Reading a nanobody interface with a glycosyl transferase domain

The starting design is a nanobody of 113 residues, set against a largely helical patch on a glycosyl transferase family 28 C-terminal domain-containing protein from unclassified Bacteroidota. All structures and outcomes here come from computation, and none has been measured.

Target sequence: MDIYRNVAVISGLEPHRTILQERLLKLFARKAEKSLIVEGKPADTVRHRQIYGVDVVSHLDDTDLAFVLQNADNIYCRSGYSTLMDLYALGINRATLIPTPGQTEQEYLAEYFANKGFEVMKQWEV

Starting nanobody: QVQLVESGGGLVQPGRSLRLSCAASGYTVSELIMAWYRQAPGKQRELVASIIPPDFIRYADSVKGRFTISRDNGKNTVYLQMNSLKPEDTAVYYCNVDFNGYWGQGTQVTVSS

Modelled complex:
Amino acid sequence: MDIYRNVAVISGLEPHRTILQERLLKLFARKAEKSLIVEGKPADTVRHRQIYGVDVVSHLDDTDLAFVLQNADNIYCRSGYSTLMDLYALGINRATLIPTPGQTEQEYLAEYFANKGFEVMKQWEV
Amino acid sequence: QVQLVESGGGLVQPGRSLRLSCAASGYTVSELIMAWYRQAPGKQRELVASIIPPDFIRYADSVKGRFTISRDNGKNTVYLQMNSLKPEDTAVYYCNVDFNGYWGQGTQVTVSS
């Protein structure tokens, strides 16, 4: 796996999964440093493509996901319970959390962790 | 510092019930993410149940319908009601706050005929 300075790991249901991906793609396309978006779309094989100079992969196995997250400068992800547990397990205590609009658990968890090393963005602010 | 004391474990027959307690001191359980984990010998610690303020509750699939997490804010205590216990539920049960790495002694639950 390459090292990416900006990494997004997207999860959750449509349409919000696609909306966030499109916003992060535009954000990452302006950055000079190498960026990766993990779509959260598992399949039998990993699909890899590049859009506006941003690498986009359908999914990563646990080893590759851990590597890209542990070497990233900037991490963007949902504020879901499982996502936060995974970050904790990897020793990652900073990321930008983007709760799914209208998902009260994710909104609460983003606020709860905002003062514990995490940044929070509303989806429309991305 | 966080102080969490688990109690209520024991040896029981399959199909019976136990109620575990987690007494917290130094903070308010109603404002914290509280969870129960368990670890059987030679296995990884796994999430059993969690309660996220105000009242978001999650269960592992293996315990849904049998276990209930709750809290009593007046006693500053979190509970795990375990019904219809199976041998597969045998483990040390731990209370946890905010996914942190602090783990006390836990309380042993043994389900055996």

Residues are numbered sequentially along each chain, without an antibody numbering scheme. The binder's F99, in CDR3, lies among the target's Y81, L84, M85, Y88 and F113, while its neighbour D98 hydrogen-bonds to the target's Y112 and forms a salt bridge with K116. I33 in CDR1 rests on the target's L109, Y112 and F113, and framework L47 on Y81 and M85.

CDR2 covers the rest of the patch. Its S50, I52 and R58 all touch the target's Y81, with I52 also reaching Y108 and L109, and R58 forming a salt bridge with E105. The binder's P53 meets Y108, and its F56 lies over T104 and E105. Each mutant is made from the running best, initially this design, and compared with it.

1. Does F99→N make the nanobody a weaker binder? Yes, far weaker by prediction. The phenylalanine sits in a hydrophobic cluster formed by the target's Y81, L84, M85, Y88 and F113, and with asparagine no reliable pose emerges. A small polar amide is probably a poor substitute for a ring in such surroundings.

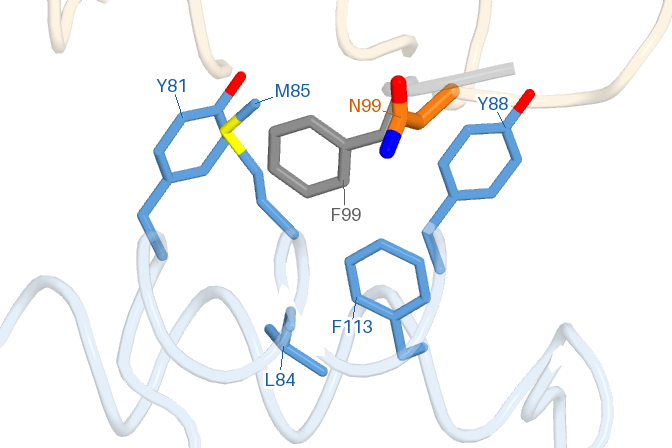
F99→N beside the target's Y81, L84, M85, Y88 and F113, with the old side chain gray, the new one orange and target residues blue. These views use one predicted model apiece and draw its polar contacts as dashes; the text counts only contacts that most of the models share.

2. Does L32→I + G101→A outperform the running best? Yes, it is predicted to bind better, and it becomes the running best. Position 32 in CDR1 only grazes the target's Y112 with either side chain, and position 101 in CDR3 has no lasting contact before or after. The contacts do not explain the gain, and neither change can be credited alone.

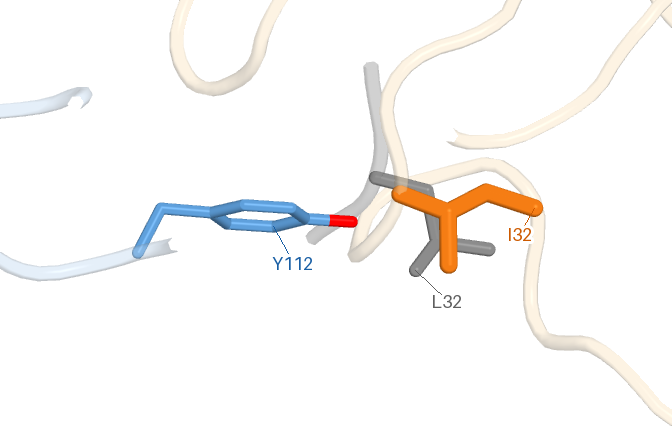
L32→I near the target's Y112.

3. How does F56→L compare with the running best in affinity? It falls short in the prediction. In the running best, the CDR2 ring spans the target's T104, E105 and Y108, whereas leucine reaches only E105. The backbone of the binder's P53 gains a hydrogen bond to Y108, but that apparently cannot repay the lost coverage.

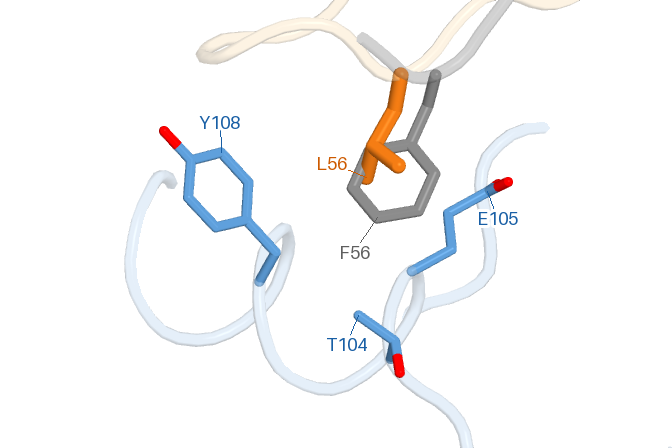
F56→L with the target's T104, E105 and Y108.

4. Would F99→L be preferred for engaging the target? No, the running best is expected to bind far better. Leucine keeps the position hydrophobic, yet the mutant has no dependable placement on the target. The pocket around the target's Y81, Y88 and F113 seems to ask for the size or flat face of a ring as well.

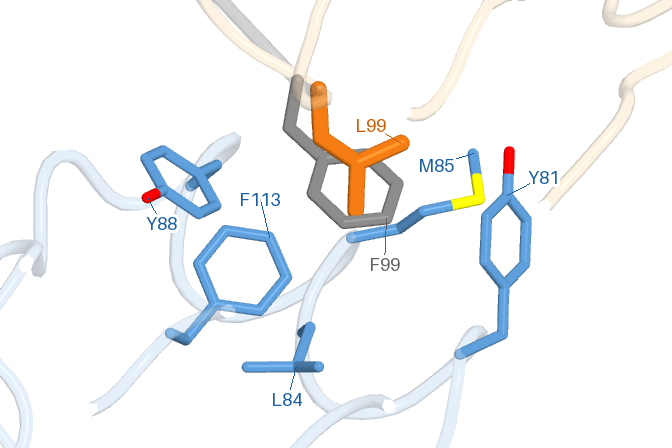
F99→L among the target's Y81, L84, M85, Y88 and F113.

5. Does I32→L + R58→H improve the fit at the interface? Yes, predicted binding improves, and this is the new running best. Position 32 returns to leucine and still just brushes the target's Y112. At 58, histidine keeps the packing on the target's Y81 and replaces the salt bridge to E105 with a hydrogen bond. A compact ring may suit this spot better than a long, flexible chain, though the paired changes leave the credit uncertain.

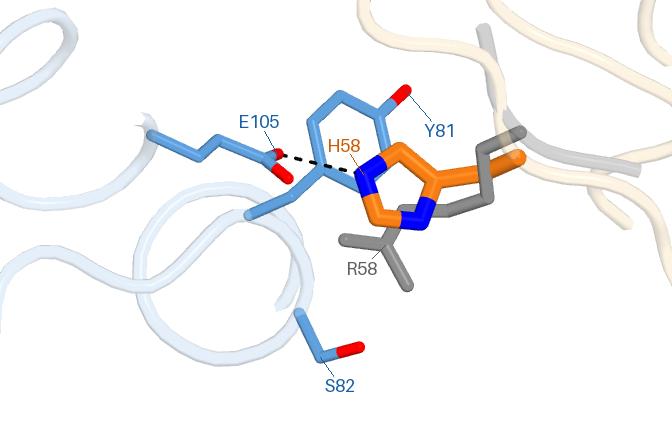
R58→H with the target's Y81, S82 and E105.

6. What is the verdict on N100→S? Unfavourable, with much weaker predicted binding. Neither side chain holds a contact with the target, but the binder's F99 loses the target's L84, while its I52 picks up L109. N100 may help position the neighbouring F99, although these small shifts hardly account for so large a drop.

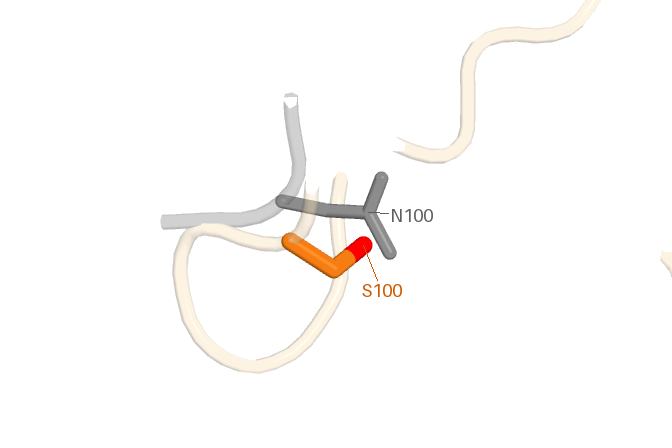
N100→S, with no target residue near enough to be drawn.

7. Does S50→N + F56→W weaken binding? Yes, the model ranks it weaker. Asparagine still touches the target's Y81 but lacks serine's hydrogen bond to it, and tryptophan adds Y108 to the contacts with T104 and E105. The binder's I33 gains Y81 and L109, while its P53 loses Y108 and its H58 stops packing on Y81. The larger side chains may displace their neighbours, but their effects cannot be separated.

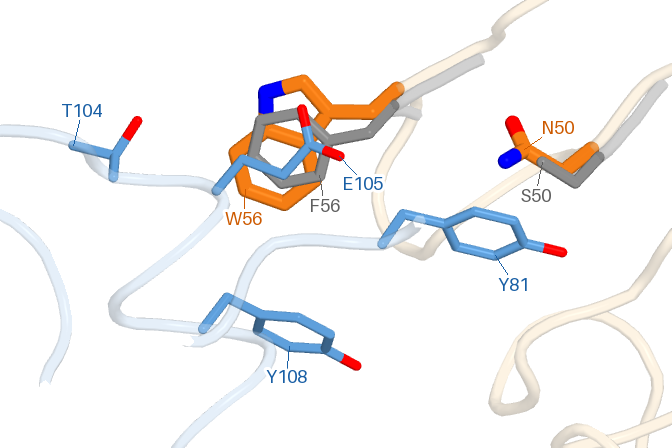
S50→N + F56→W with the target's Y81, T104, E105 and Y108.

8. Does M34→L outperform the running best? No, it is predicted to underperform. This CDR1 position makes no steady contact with the target as either residue, so the interface offers no explanation. Position 34 commonly faces a nanobody's core, where a new shape could disturb the support for the loop.

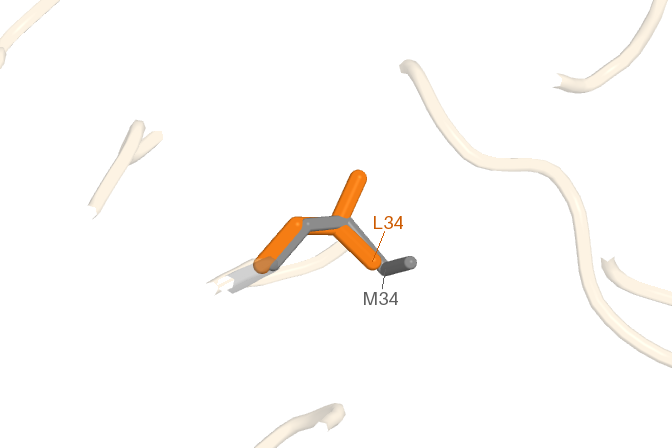
M34→L, with no target residue close enough to appear.

9. Where does S50→R + F56→Y stand against the running best? Far below it in predicted affinity. Serine's hydrogen bond to the target's Y81 and phenylalanine's packing on T104 and E105 give way to a complex that cannot be modelled with confidence. Arginine is much larger than serine, whereas tyrosine adds only a hydroxyl, so crowding at 50 is a plausible but unproven cause.

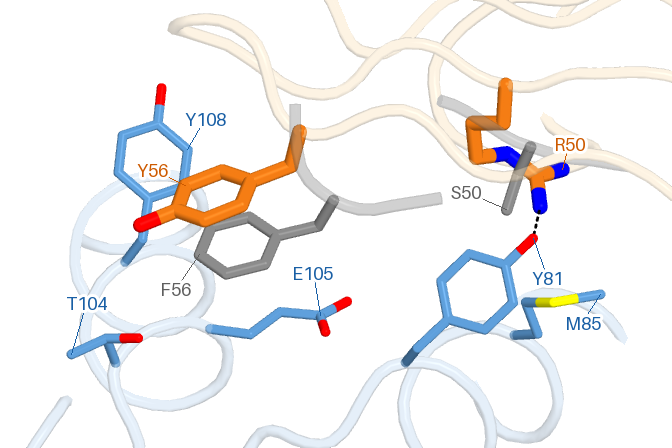
S50→R + F56→Y with the target's Y81, M85, T104, E105 and Y108.

10. Would D55→G be preferred over the running best? Yes, it is expected to bind better, and it is carried forward. Position 55 has no stable contact in either form, but the binder's nearby I52 now packs on the target's L109. Glycine may ease the CDR2 turn that follows P53 and P54, or it may help by removing a negative charge from a loop facing the target's E105.

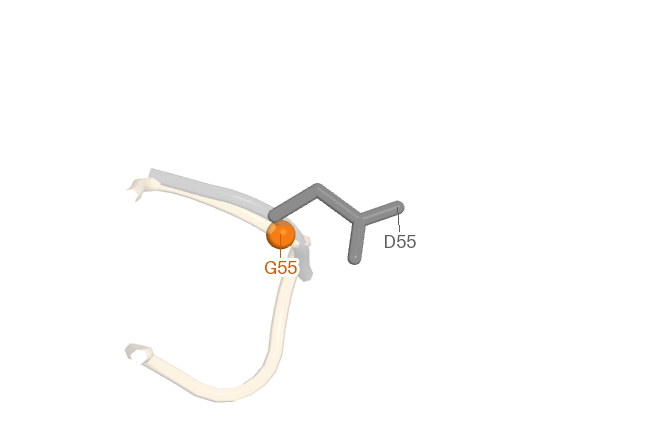
D55→G, with no target residue within drawing range.

11. Does H58→D + N100→K make the surfaces more complementary? No, predicted binding worsens sharply, and no trustworthy pose remains. Histidine packs on the target's Y81 and hydrogen-bonds to E105, so aspartate would put one acid beside another. Yet N100, despite lacking steady contacts, has already proved sensitive, and either change could be responsible.

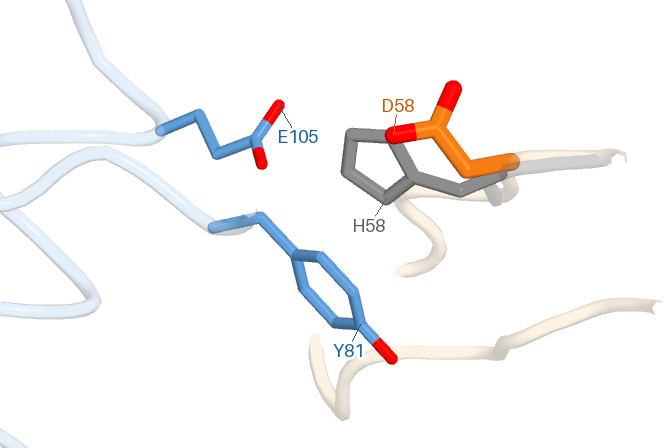
H58→D with the target's Y81 and E105.

12. How should we judge S50→L + H58→Y? As strongly unfavourable for predicted binding. Both original side chains touch the target's Y81, with serine hydrogen-bonding to it and histidine to E105, and the mutant finds no convincing pose. Enlarging both may overcrowd Y81, and leucine cannot supply serine's hydrogen bond.

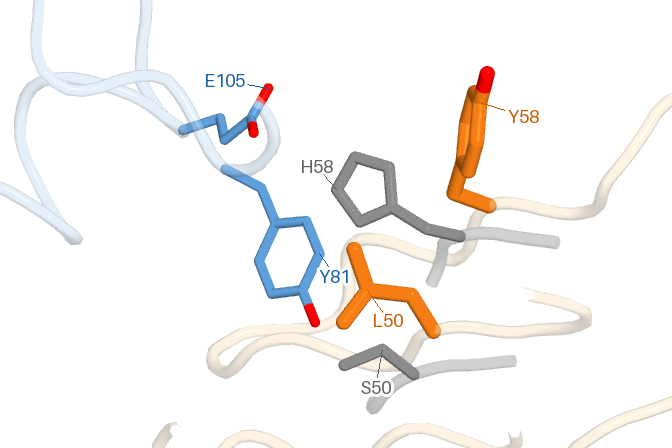
S50→L + H58→Y with the target's Y81 and E105.

13. Does I52→L make for a weaker binder? No, a stronger one by prediction, and it becomes the running best. Leucine keeps this CDR2 position on the target's Y81, E105 and L109 while giving up Y108. The two residues are isomers, so the benefit probably comes from shape, with the branch sitting one carbon farther from the backbone.

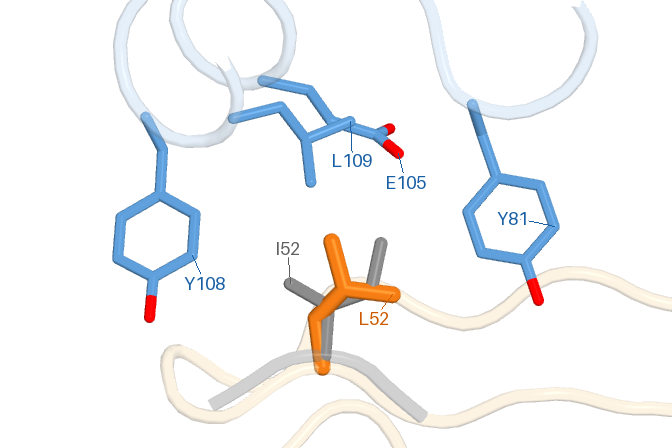
I52→L with the target's Y81, E105, Y108 and L109.

14. Does H58→W do better than the running best? No, its computed binding is far worse. Tryptophan still packs on the target's Y81 and hydrogen-bonds to E105, but both it and the binder's L52 lose their packing against E105. The hydrogen bond alone is evidently insufficient, and the larger ring may keep CDR2 from settling closely.

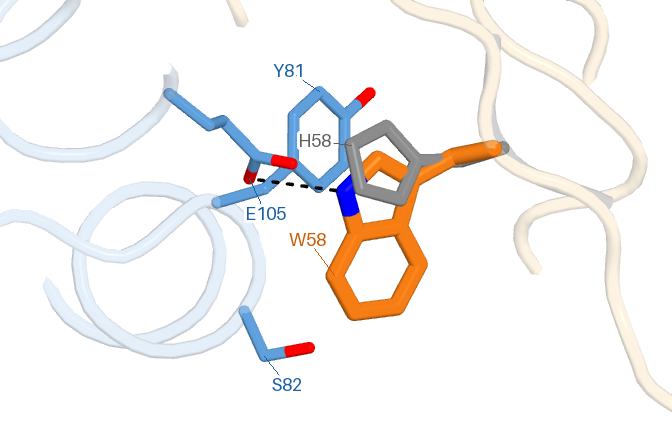
H58→W with the target's Y81, S82 and E105.

15. How does H58→D compare when made alone? It falls far short in predicted affinity. Aspartate holds neither the target's Y81 nor E105. The binder's S50 loses its hydrogen bond to Y81, and its I33 loses a backbone hydrogen bond to Y112, though it now touches Y81. Repulsion from E105 is a likely cause, and the loss needs no accompanying change at 100.

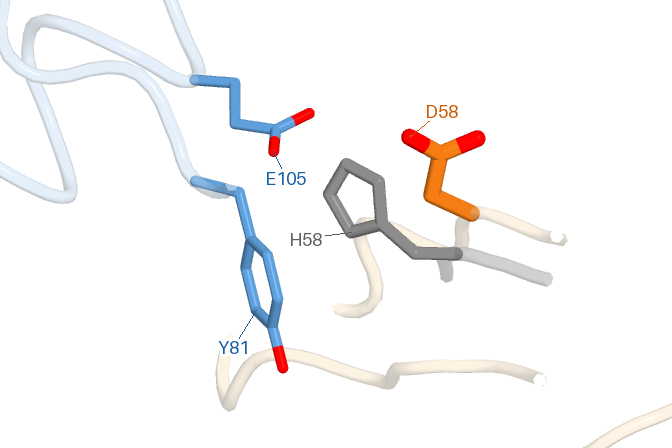
H58→D on its own, with the target's Y81 and E105.

16. Would I33→F + F99→L be the better choice for engaging the target? No, the running best is predicted to bind much better. The new ring at 33 retains the target's Y112 and F113 and extends to Y81 and M85. Leucine at 99 keeps M85, Y88 and F113 and adds a backbone hydrogen bond to Y88, but lets go of Y81 and L84. The binder's L52 also shifts from Y81 and E105 to Y108. A ring supplied from CDR1 apparently cannot stand in for the one in CDR3.

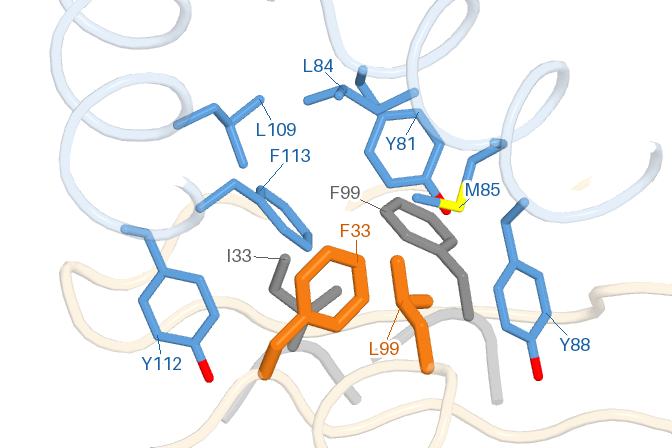
I33→F + F99→L with the target's Y81, L84, M85, Y88, L109, Y112 and F113.

17. Does A35→I + L52→N improve complementarity? No, modelled binding becomes much worse. Alanine in CDR1 lightly touches the target's Y81, and isoleucine makes no steady contact despite its size. Asparagine at 52 trades Y81, E105 and L109 for Y108, and the binder's F56 loses E105. A polar group probably suits leucine's seat poorly, though the change at 35 may share the blame.

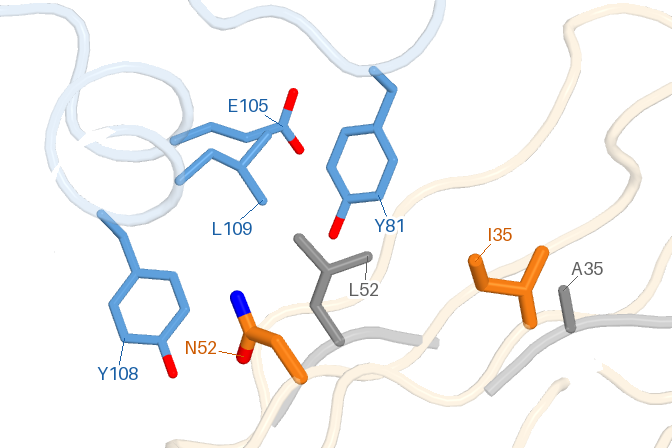
A35→I + L52→N with the target's Y81, E105, Y108 and L109.

18. What is the verdict on D98→G? Unfavourable, with a large predicted loss of binding. Aspartate packs on the target's Y112 and hydrogen-bonds to it, while glycine holds no contact. Removing the side chain takes away a polar anchor and may also loosen CDR3 right beside F99.

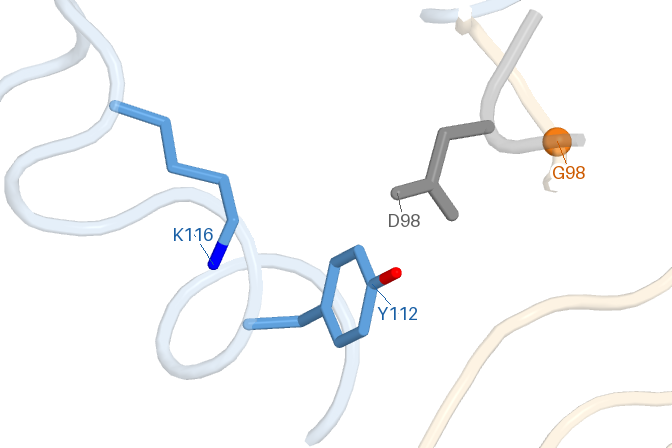
D98→G with the target's Y112 and K116.

19. Does F99→I leave the nanobody a weaker binder? Yes, it is predicted to be far weaker. Isoleucine touches the same target residues, Y81, L84, M85, Y88 and F113, and the binder's N100 even gains Y88. Contacts alone therefore miss the difference. Most likely a branched chain can touch the pocket's walls without filling it as a flat ring does.

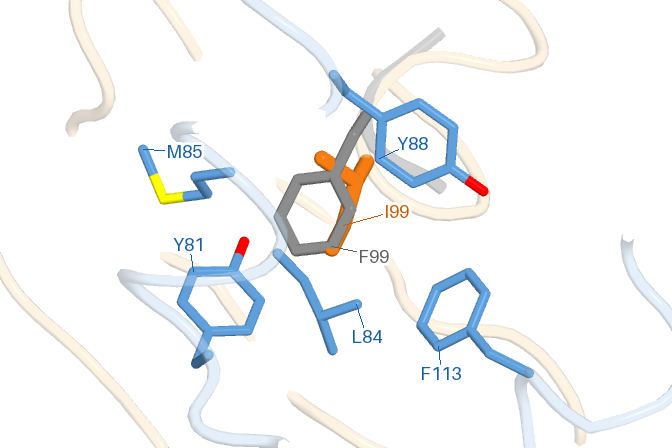
F99→I among the target's Y81, L84, M85, Y88 and F113.

The overall best is mutant 13, which carries I52→L + D55→G + R58→H + G101→A relative to the start. It has a confidently modelled interface and is predicted to bind far better than the starting design.

Final nanobody: QVQLVESGGGLVQPGRSLRLSCAASGYTVSELIMAWYRQAPGKQRELVASILPPGFIHYADSVKGRFTISRDNGKNTVYLQMNSLKPEDTAVYYCNVDFNAYWGQGTQVTVSS

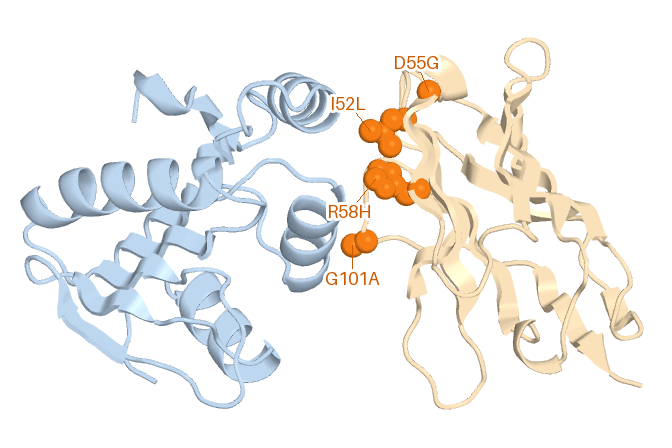
The whole final complex, with the target pale blue, the binder pale orange and side chains that differ from the start as orange spheres.

So what does this target want? The predictions favor phenylalanine at binder position 99, in the pocket of the target's Y81, L84, M85, Y88 and F113, with the binder's framework Y37 and L47 packing on M85 alongside. They favor aspartate at 98 and the backbone of I33 hydrogen-bonding to the target's Y112, while the I33 side chain lies on Y112 and F113.

In CDR2, they favor close-fitting side chains around the target's Y81 and E105: a small serine at 50 bonded to Y81, leucine at 52 reaching L109, phenylalanine at 56 over T104 and E105, and histidine at 58 bonded to E105. The binder's P53 and P54 cover the target's Y108, followed by glycine at 55.

The predictions argue against polar or aliphatic replacements at 99, an acid or a bulky ring at 58, leucine at 56 and glycine at 98. Larger residues at 50 and asparagine at 52 also fare poorly, though only tested alongside other changes. Finally, they favor keeping M34 and N100, a reminder that a binder residue can matter without any steady contact with the target.